How does a small protein grip a surface where acids and bases sit side by side, with only scattered nonpolar groups among them? That is the problem posed by the strands and loops of this site on the sigma 54 modulation/S30EA-like ribosomal protein from Roseobacteraceae.

Target: MHVEISTDNTINGSADLSAALTATIRHGLAHFEAHVTRVEAHLQDWNAGKSGPEDIECTLEVRLRGQRPVVTRAASETVEKATKEAAGKMKALLETTLGKLAEHR

Starting binder, 82 residues: QSALDLLARSDAELLRFRYDRDGRPVSFRVRARSEREKRDAVAELLRRVRREAGPNAPAIVDAPDPSFFLSPRSGELYPIVN

This is the structural model for those sequences.
Amino acid sequence: MHVEISTDNTINGSADLSAALTATIRHGLAHFEAHVTRVEAHLQDWNAGKSGPEDIECTLEVRLRGQRPVVTRAASETVEKATKEAAGKMKALLETTLGKLAEHR
Amino acid sequence: QSALDLLARSDAELLRFRYDRDGRPVSFRVRARSEREKRDAVAELLRRVRREAGPNAPAIVDAPDPSFFLSPRSGELYPIVN
């Protein structure tokens, strides 16, 4: 599957960060690799440039073979936690959506 | 589209729109009670995001249940699933 990571300018995006987030997504969605063509992860920090509450959001858009895209979202204190939580929600969604194909049938 | 229909028919009266403009978060609220007002508000959000941030800048429409992801590239809404 092809994974794209997009961060707003206020998140210190780096090759190392992108690689770590990509690994988290690939791990979380590994059982669905045959069905997933593309994943886009959008990371946003709503407190950028100002002191205030931390609220980092990860929105995952997943494109499937022969089906409409599906989207999940999670918010957490860090980019990594938000991504892991959004991937976990996507896994659960895909288990329901693709269940007979994703597990053991 | 069915996601826009879902938003338009919802009980929401206040929508929160969020997107990045030049790397900075933009957030604002719009009062939209009728189906037409909600459709018009989303259309205006799409035009604003395309103009101010470009086709690759995703936008979020927060509503009571569900919230929505707006793709400026396609102009489509997708429900955000729990």

All structures and outcomes here come from computational prediction, and no binding has been measured. Each candidate carries mutations to the reference, the best binder so far, and is compared with it.

The binder's Val81 touches target Leu93 and forms a backbone hydrogen bond with target Val71. Claim: the valine 81 to alanine candidate and the reference bind about equally. True or false?

Prediction: False; the candidate is modelled to bind worse. It has no reliable placement, so contacts cannot explain why.

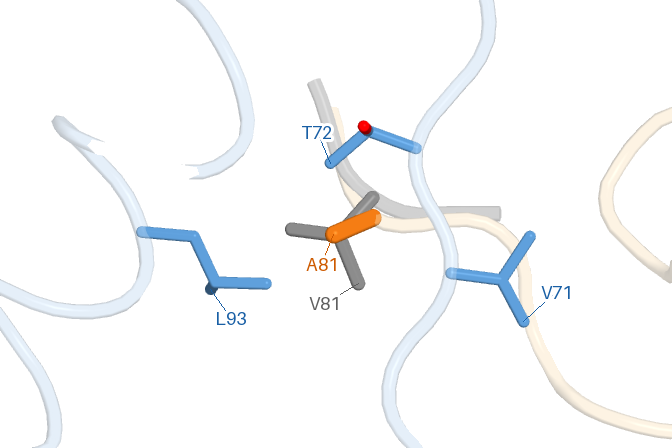
Valine 81 to alanine near target Val71, Thr72 and Leu93, with the old side chain gray, the new one orange and target residues blue. Each close-up shows one of several predicted models, with close polar atoms joined by dashes; the text follows the consensus of the predictions, so the two can differ.

Binder Asp20 lies near the like-charged target Asp8, while binder Phe69 covers target His42, Thr59, Glu61 and Val71. Assume aspartate 20 to leucine and phenylalanine 69 to leucine are introduced together. Is binding predicted to drop?

Prediction: No, it is predicted to rise greatly, and this becomes the reference. Leu20 rests against Asp8, and Leu69 against Glu61 and Val71. Binder Gly23 gains a backbone hydrogen bond with target Asn9, and binder Glu76 a salt bridge with target Arg68. Relief of charge repulsion may help, but neither mutation can be credited alone.

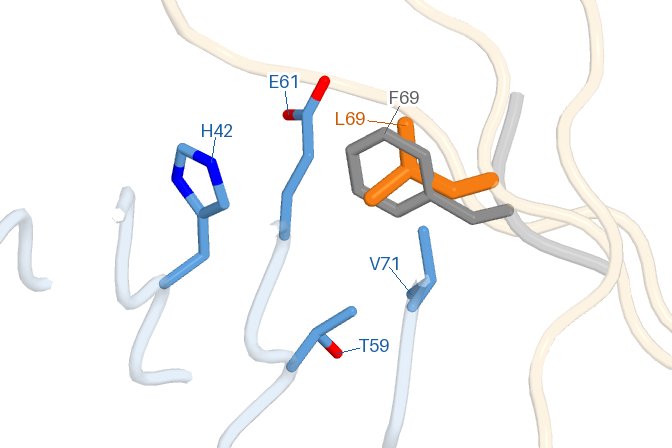
Phenylalanine 69 to leucine beside target His42, Thr59, Glu61 and Val71.

Asp62, on the binder's third strand, forms a salt bridge with target Arg73. How does the aspartate 62 to glutamate candidate bind compared with the reference?

Prediction: It is expected to bind more tightly, and the mutation is kept. The bridge persists, although Glu62 comes near the like-charged target Glu57. Its extra methylene may let the carboxylate meet the arginine more comfortably.

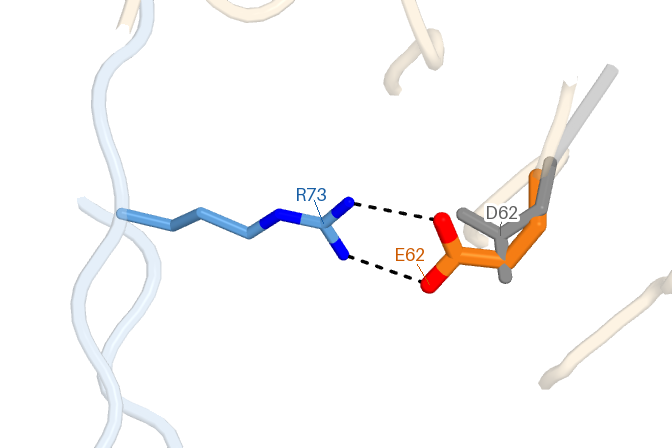
Aspartate 62 to glutamate beside target Arg73.

Tyr19, on the binder's first strand, only grazes target Trp46. Claim: tyrosine 19 to serine leaves binding about equal. True or false?

Prediction: False; computed binding is far worse. Ser19 makes a backbone hydrogen bond to target Gln44, but neighboring contacts rearrange, and binder Leu20 leaves target Asp8. The ring may be supporting the shape of this strand.

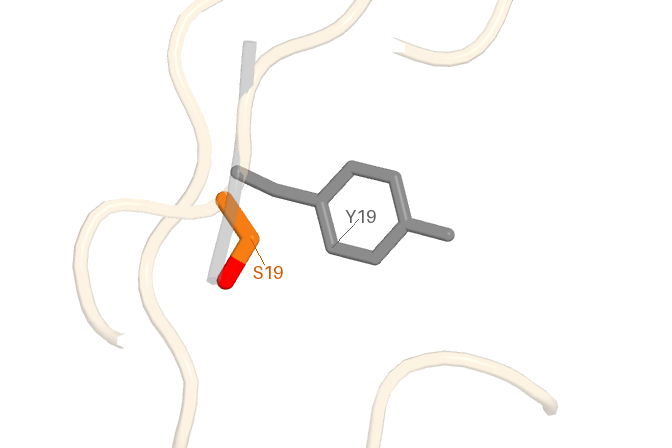
Tyrosine 19 to serine, with no target residue close enough to draw.

Binder Arg18 lies against target Trp46, pairs with Glu57 and sits near the target's Arg73. Binder Ile80 touches target Val71, Thr72 and Arg73. With arginine 18 to phenylalanine and isoleucine 80 to serine, is binding predicted to drop?

Prediction: Yes, it is predicted to drop sharply, with no dependable arrangement of the complex. Losing a charge, losing nonpolar bulk, or both could be responsible.

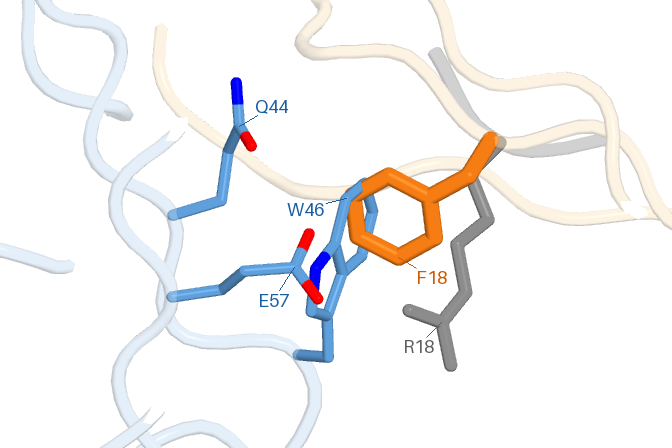
Arginine 18 to phenylalanine, overlaid on the reference pose near target Gln44, Trp46 and Glu57.

Pro79, on the binder's fifth strand, brushes target Val71. How does the proline 79 to arginine candidate compare with the reference?

Prediction: It is expected to bind more weakly. Arginine makes the same faint contact, so the interface offers no explanation; proline's rigidity may help position its neighbors.

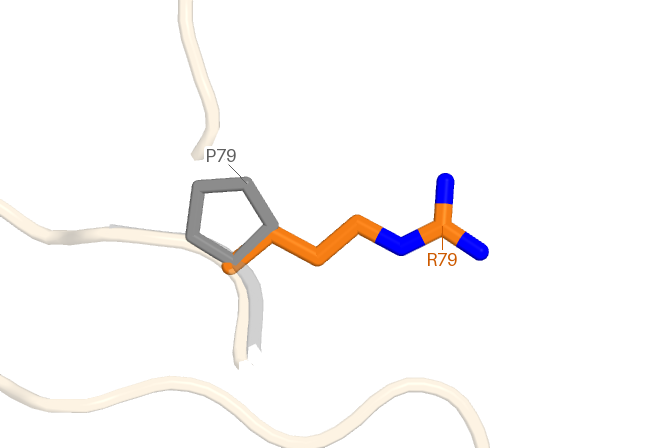
Proline 79 to arginine, with no target residue within drawing range.

In the current reference, binder Val81 still meets target Val71 and Leu93. Claim: valine 81 to alanine leaves binding about equal on this background. True or false?

Prediction: True, modelled binding is about equal, and the reference stays. Alanine keeps the backbone bond and the Leu93 contact. Perhaps the improved interface tolerates a loss that the starting one does not.

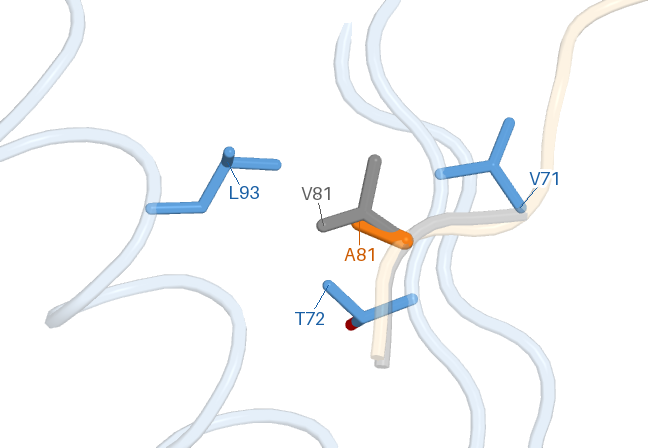
Valine 81 to alanine beside target Val71, Thr72 and Leu93.

Binder Glu62 pairs with target Arg73 and lies near target Glu57. Assume glutamate 62 to phenylalanine is introduced. Is binding predicted to drop?

Prediction: Yes, a large drop is predicted. The ring scarcely reaches Arg73, and binder Ser67 loses its hydrogen bond to that arginine too. Keeping the salt bridge apparently matters more than removing the nearby repulsion.

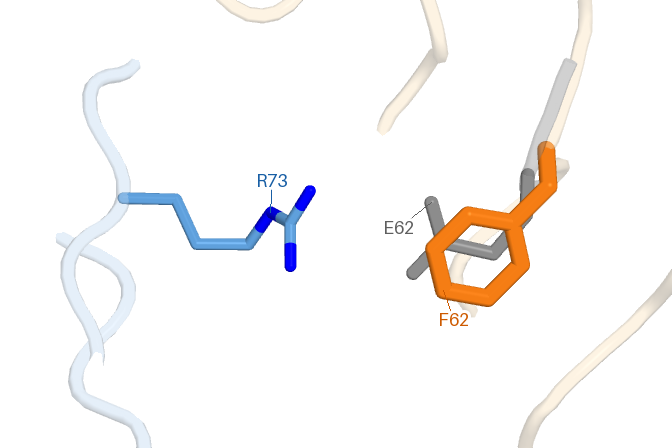
Glutamate 62 to phenylalanine beside target Arg73.

Leu69, on the binder's fourth strand, rests on target Glu61 and Val71. How does the leucine 69 to valine candidate bind relative to the reference?

Prediction: It is modelled to bind far more weakly. Valine only skims target Thr59, Glu61 and Val71, and is probably too short to fill the space.

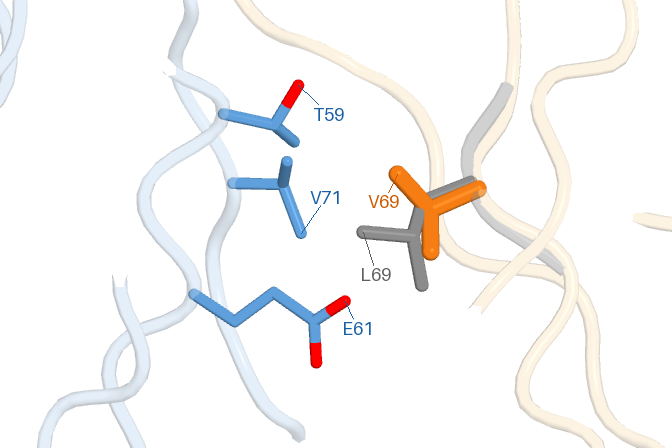
Leucine 69 to valine facing target Thr59, Glu61 and Val71.

Binder Val81 has its backbone bonded to target Val71 and touches target Leu93. Claim: the valine 81 to tyrosine candidate binds about as well as the reference. True or false?

Prediction: True, they are expected to bind about equally, and valine stays. Tyrosine preserves both interactions, suggesting that on this background the backbone matters more than side-chain size.

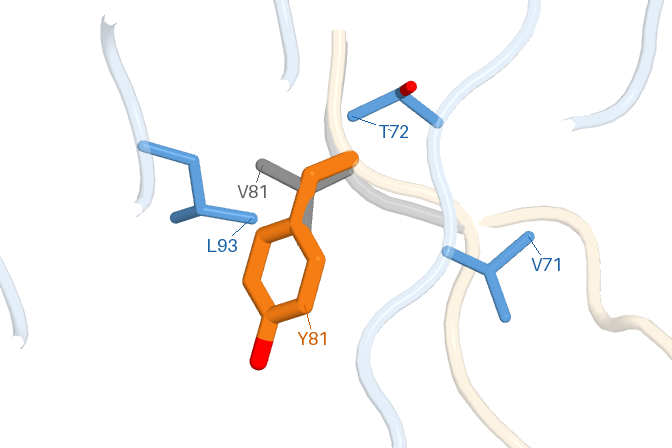
Valine 81 to tyrosine near target Val71, Thr72 and Leu93.

Binder Leu77 makes only glancing contact with target Arg68. Given leucine 77 to methionine, is binding predicted to drop?

Prediction: No, it is predicted to stay level, and leucine is retained. Methionine has no lasting contact with the target, so the original one probably contributes little.

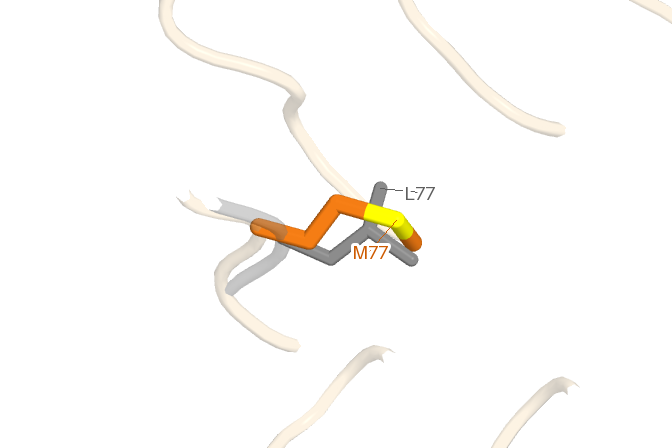
Leucine 77 to methionine, with no target residue near enough to show.

Binder Arg18 meets target Trp46 and Glu57, while the binder's own Arg73 pairs with target Glu40 near the positive target Arg63. How does a candidate with arginine 18 to valine and arginine 73 to tryptophan compare?

Prediction: Its expected binding is much weaker, and no trustworthy pose emerges. Neither replacement can form a salt bridge, a plausible cause, though their effects cannot be separated.

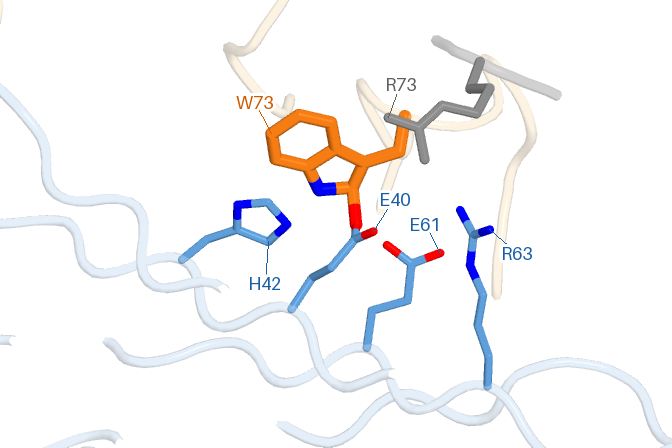
Arginine 73 to tryptophan near target Glu40, His42, Glu61 and Arg63.

Binder Leu20 touches target Asp8, and binder Leu69 touches target Glu61 and Val71. Claim: leucine 20 to methionine with leucine 69 to phenylalanine leaves binding about equal. True or false?

Prediction: False; modelled binding is worse. Met20 extends to target Gln44 and Trp46, and Phe69 to His42 and Thr59, but the binder's Asp22 and Gly23 lose their hydrogen bonds to target Asn9. Touching more residues need not mean a better fit, and either mutation could be responsible.

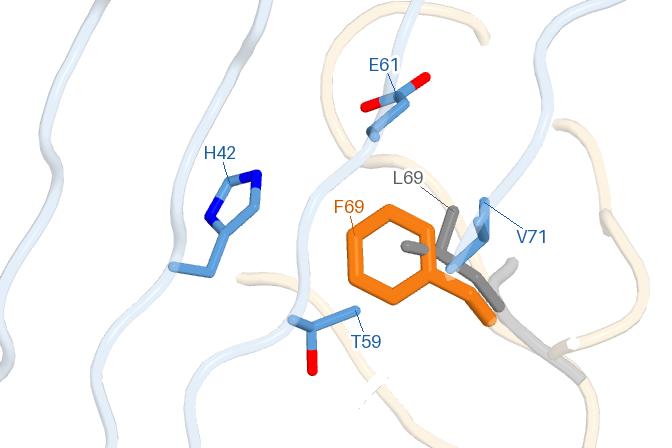
Leucine 69 to phenylalanine facing target His42, Thr59, Glu61 and Val71.

Leu46, in the binder's second helix, has no persistent contact with the target. Assume leucine 46 to arginine is introduced. Is binding predicted to drop?

Prediction: No, it is predicted to rise, making this the reference. Arginine also stays clear of the target, so the effect is presumably indirect. Binder Leu20 gains target Gln44 and binder Leu69 gains target His42 and Thr59, while binder Gly23 and Pro25 lose contact with target Asn9 and Asp8, respectively.

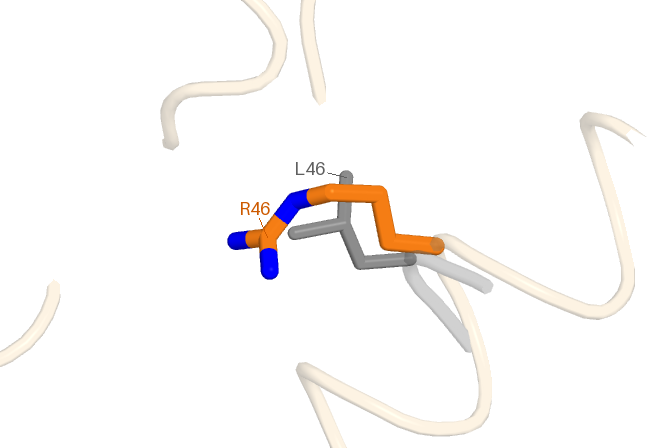
Leucine 46 to arginine, with no target residue close enough to draw.

Pro72, in a binder loop, leans on target His42. How does the proline 72 to tyrosine candidate bind compared with the reference?

Prediction: It is expected to bind far more weakly, and cannot be placed with confidence. Tyrosine may crowd the histidine or loosen the loop.

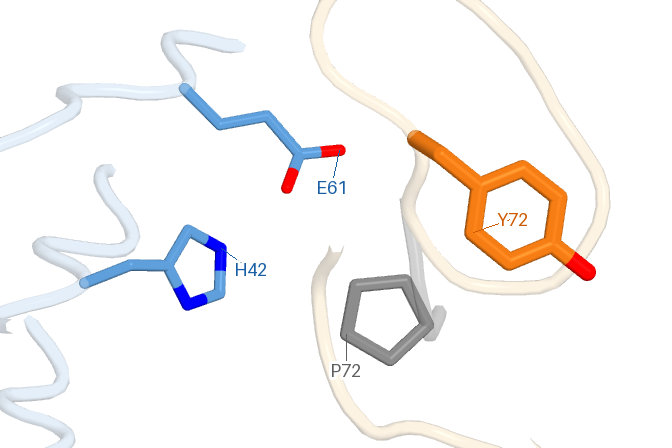
Proline 72 to tyrosine, overlaid on the reference pose near target His42 and Glu61.

Binder Tyr19 grazes target Trp46, and binder Pro25 sits against it. Claim: tyrosine 19 to glycine with proline 25 to alanine leaves binding about equal. True or false?

Prediction: False; computed binding is far worse, and the placement is uncertain. Both mutations remove rings and add flexibility, which may unsettle these strands, but their shares are unknown.

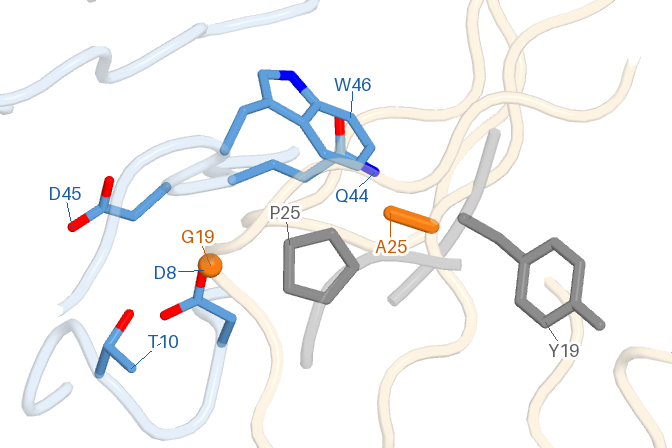
Tyrosine 19 to glycine and proline 25 to alanine, overlaid on the reference pose near target Asp8, Gln44 and Trp46.

Ile80, in the binder's terminal loop, nestles against target Val71, Thr72 and Arg73. With isoleucine 80 to lysine, is binding predicted to drop?

Prediction: Yes, it is predicted to fall steeply, leaving no convincing pose. Lysine probably sacrifices branched, nonpolar packing while bringing positive charge near the target's arginine.

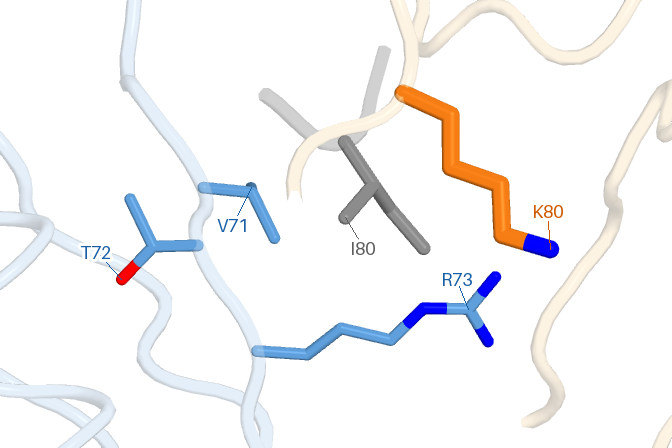
Isoleucine 80 to lysine, overlaid on the reference pose near target Val71, Thr72 and Arg73.

Binder Tyr19 still touches target Trp46 only lightly. How does the tyrosine 19 to phenylalanine candidate compare with the reference?

Prediction: It is modelled to bind about as the reference does, and tyrosine stays. The light contact survives. Given the serine result, the ring seems to matter more than the hydroxyl.

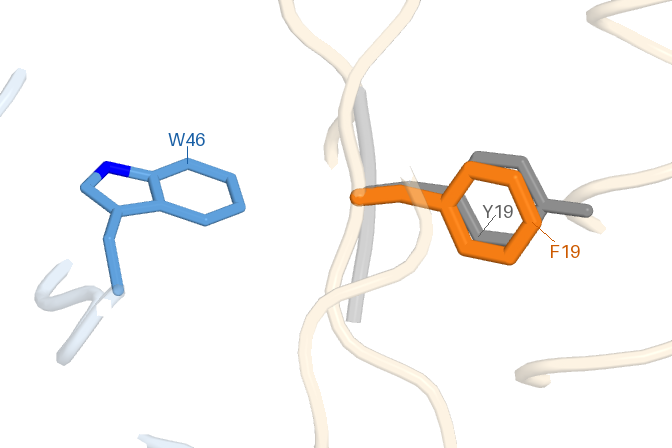
Tyrosine 19 to phenylalanine beside target Trp46.

The best design overall carries aspartate 20 to leucine, leucine 46 to arginine, aspartate 62 to glutamate and phenylalanine 69 to leucine. It is predicted to bind far better than the start, with a confidently modelled interface.

Final binder: QSALDLLARSDAELLRFRYLRDGRPVSFRVRARSEREKRDAVAELRRRVRREAGPNAPAIVEAPDPSFLLSPRSGELYPIVN

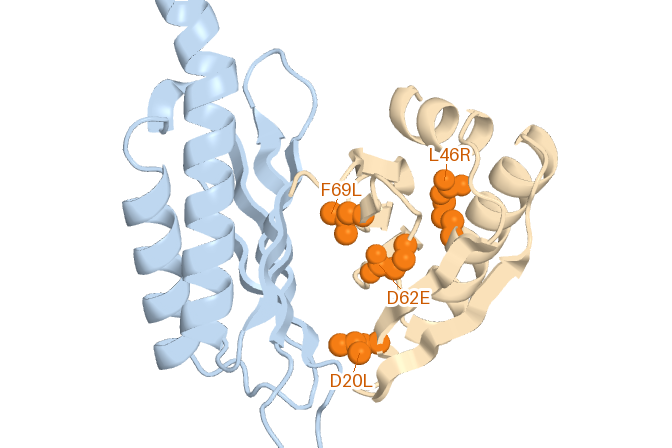
The final complex, with the target pale blue, the binder pale orange and side chains that differ from the start as orange spheres.

What does this target want from a binder? The predictions favor an acid at binder position 62, preferably glutamate, to pair with target Arg73, and nonpolar side chains of sufficient reach: Leu69 over target His42, Thr59, Glu61 and Val71, and Ile80 along target Val71 to Arg73. They favor leucine at 20 beside target Asp8, although its benefit is seen only together with Leu69.

They also support keeping binder Arg18 and Pro25 against target Trp46, and binder Arg73 paired with target Glu4 and Glu40, though none is mutated alone. An aromatic ring at 19, prolines at 72 and 79, and arginine at 46 are preferred, perhaps for shaping the binder. Position 81 supplies a backbone bond to target Val71 and, like 77, tolerates the substitutions tried once the interface improves. The predictions argue against shortening 69 to valine, removing the acid at 62 or the ring at 19, placing a positive charge at 80, and putting a bulky aromatic at 72.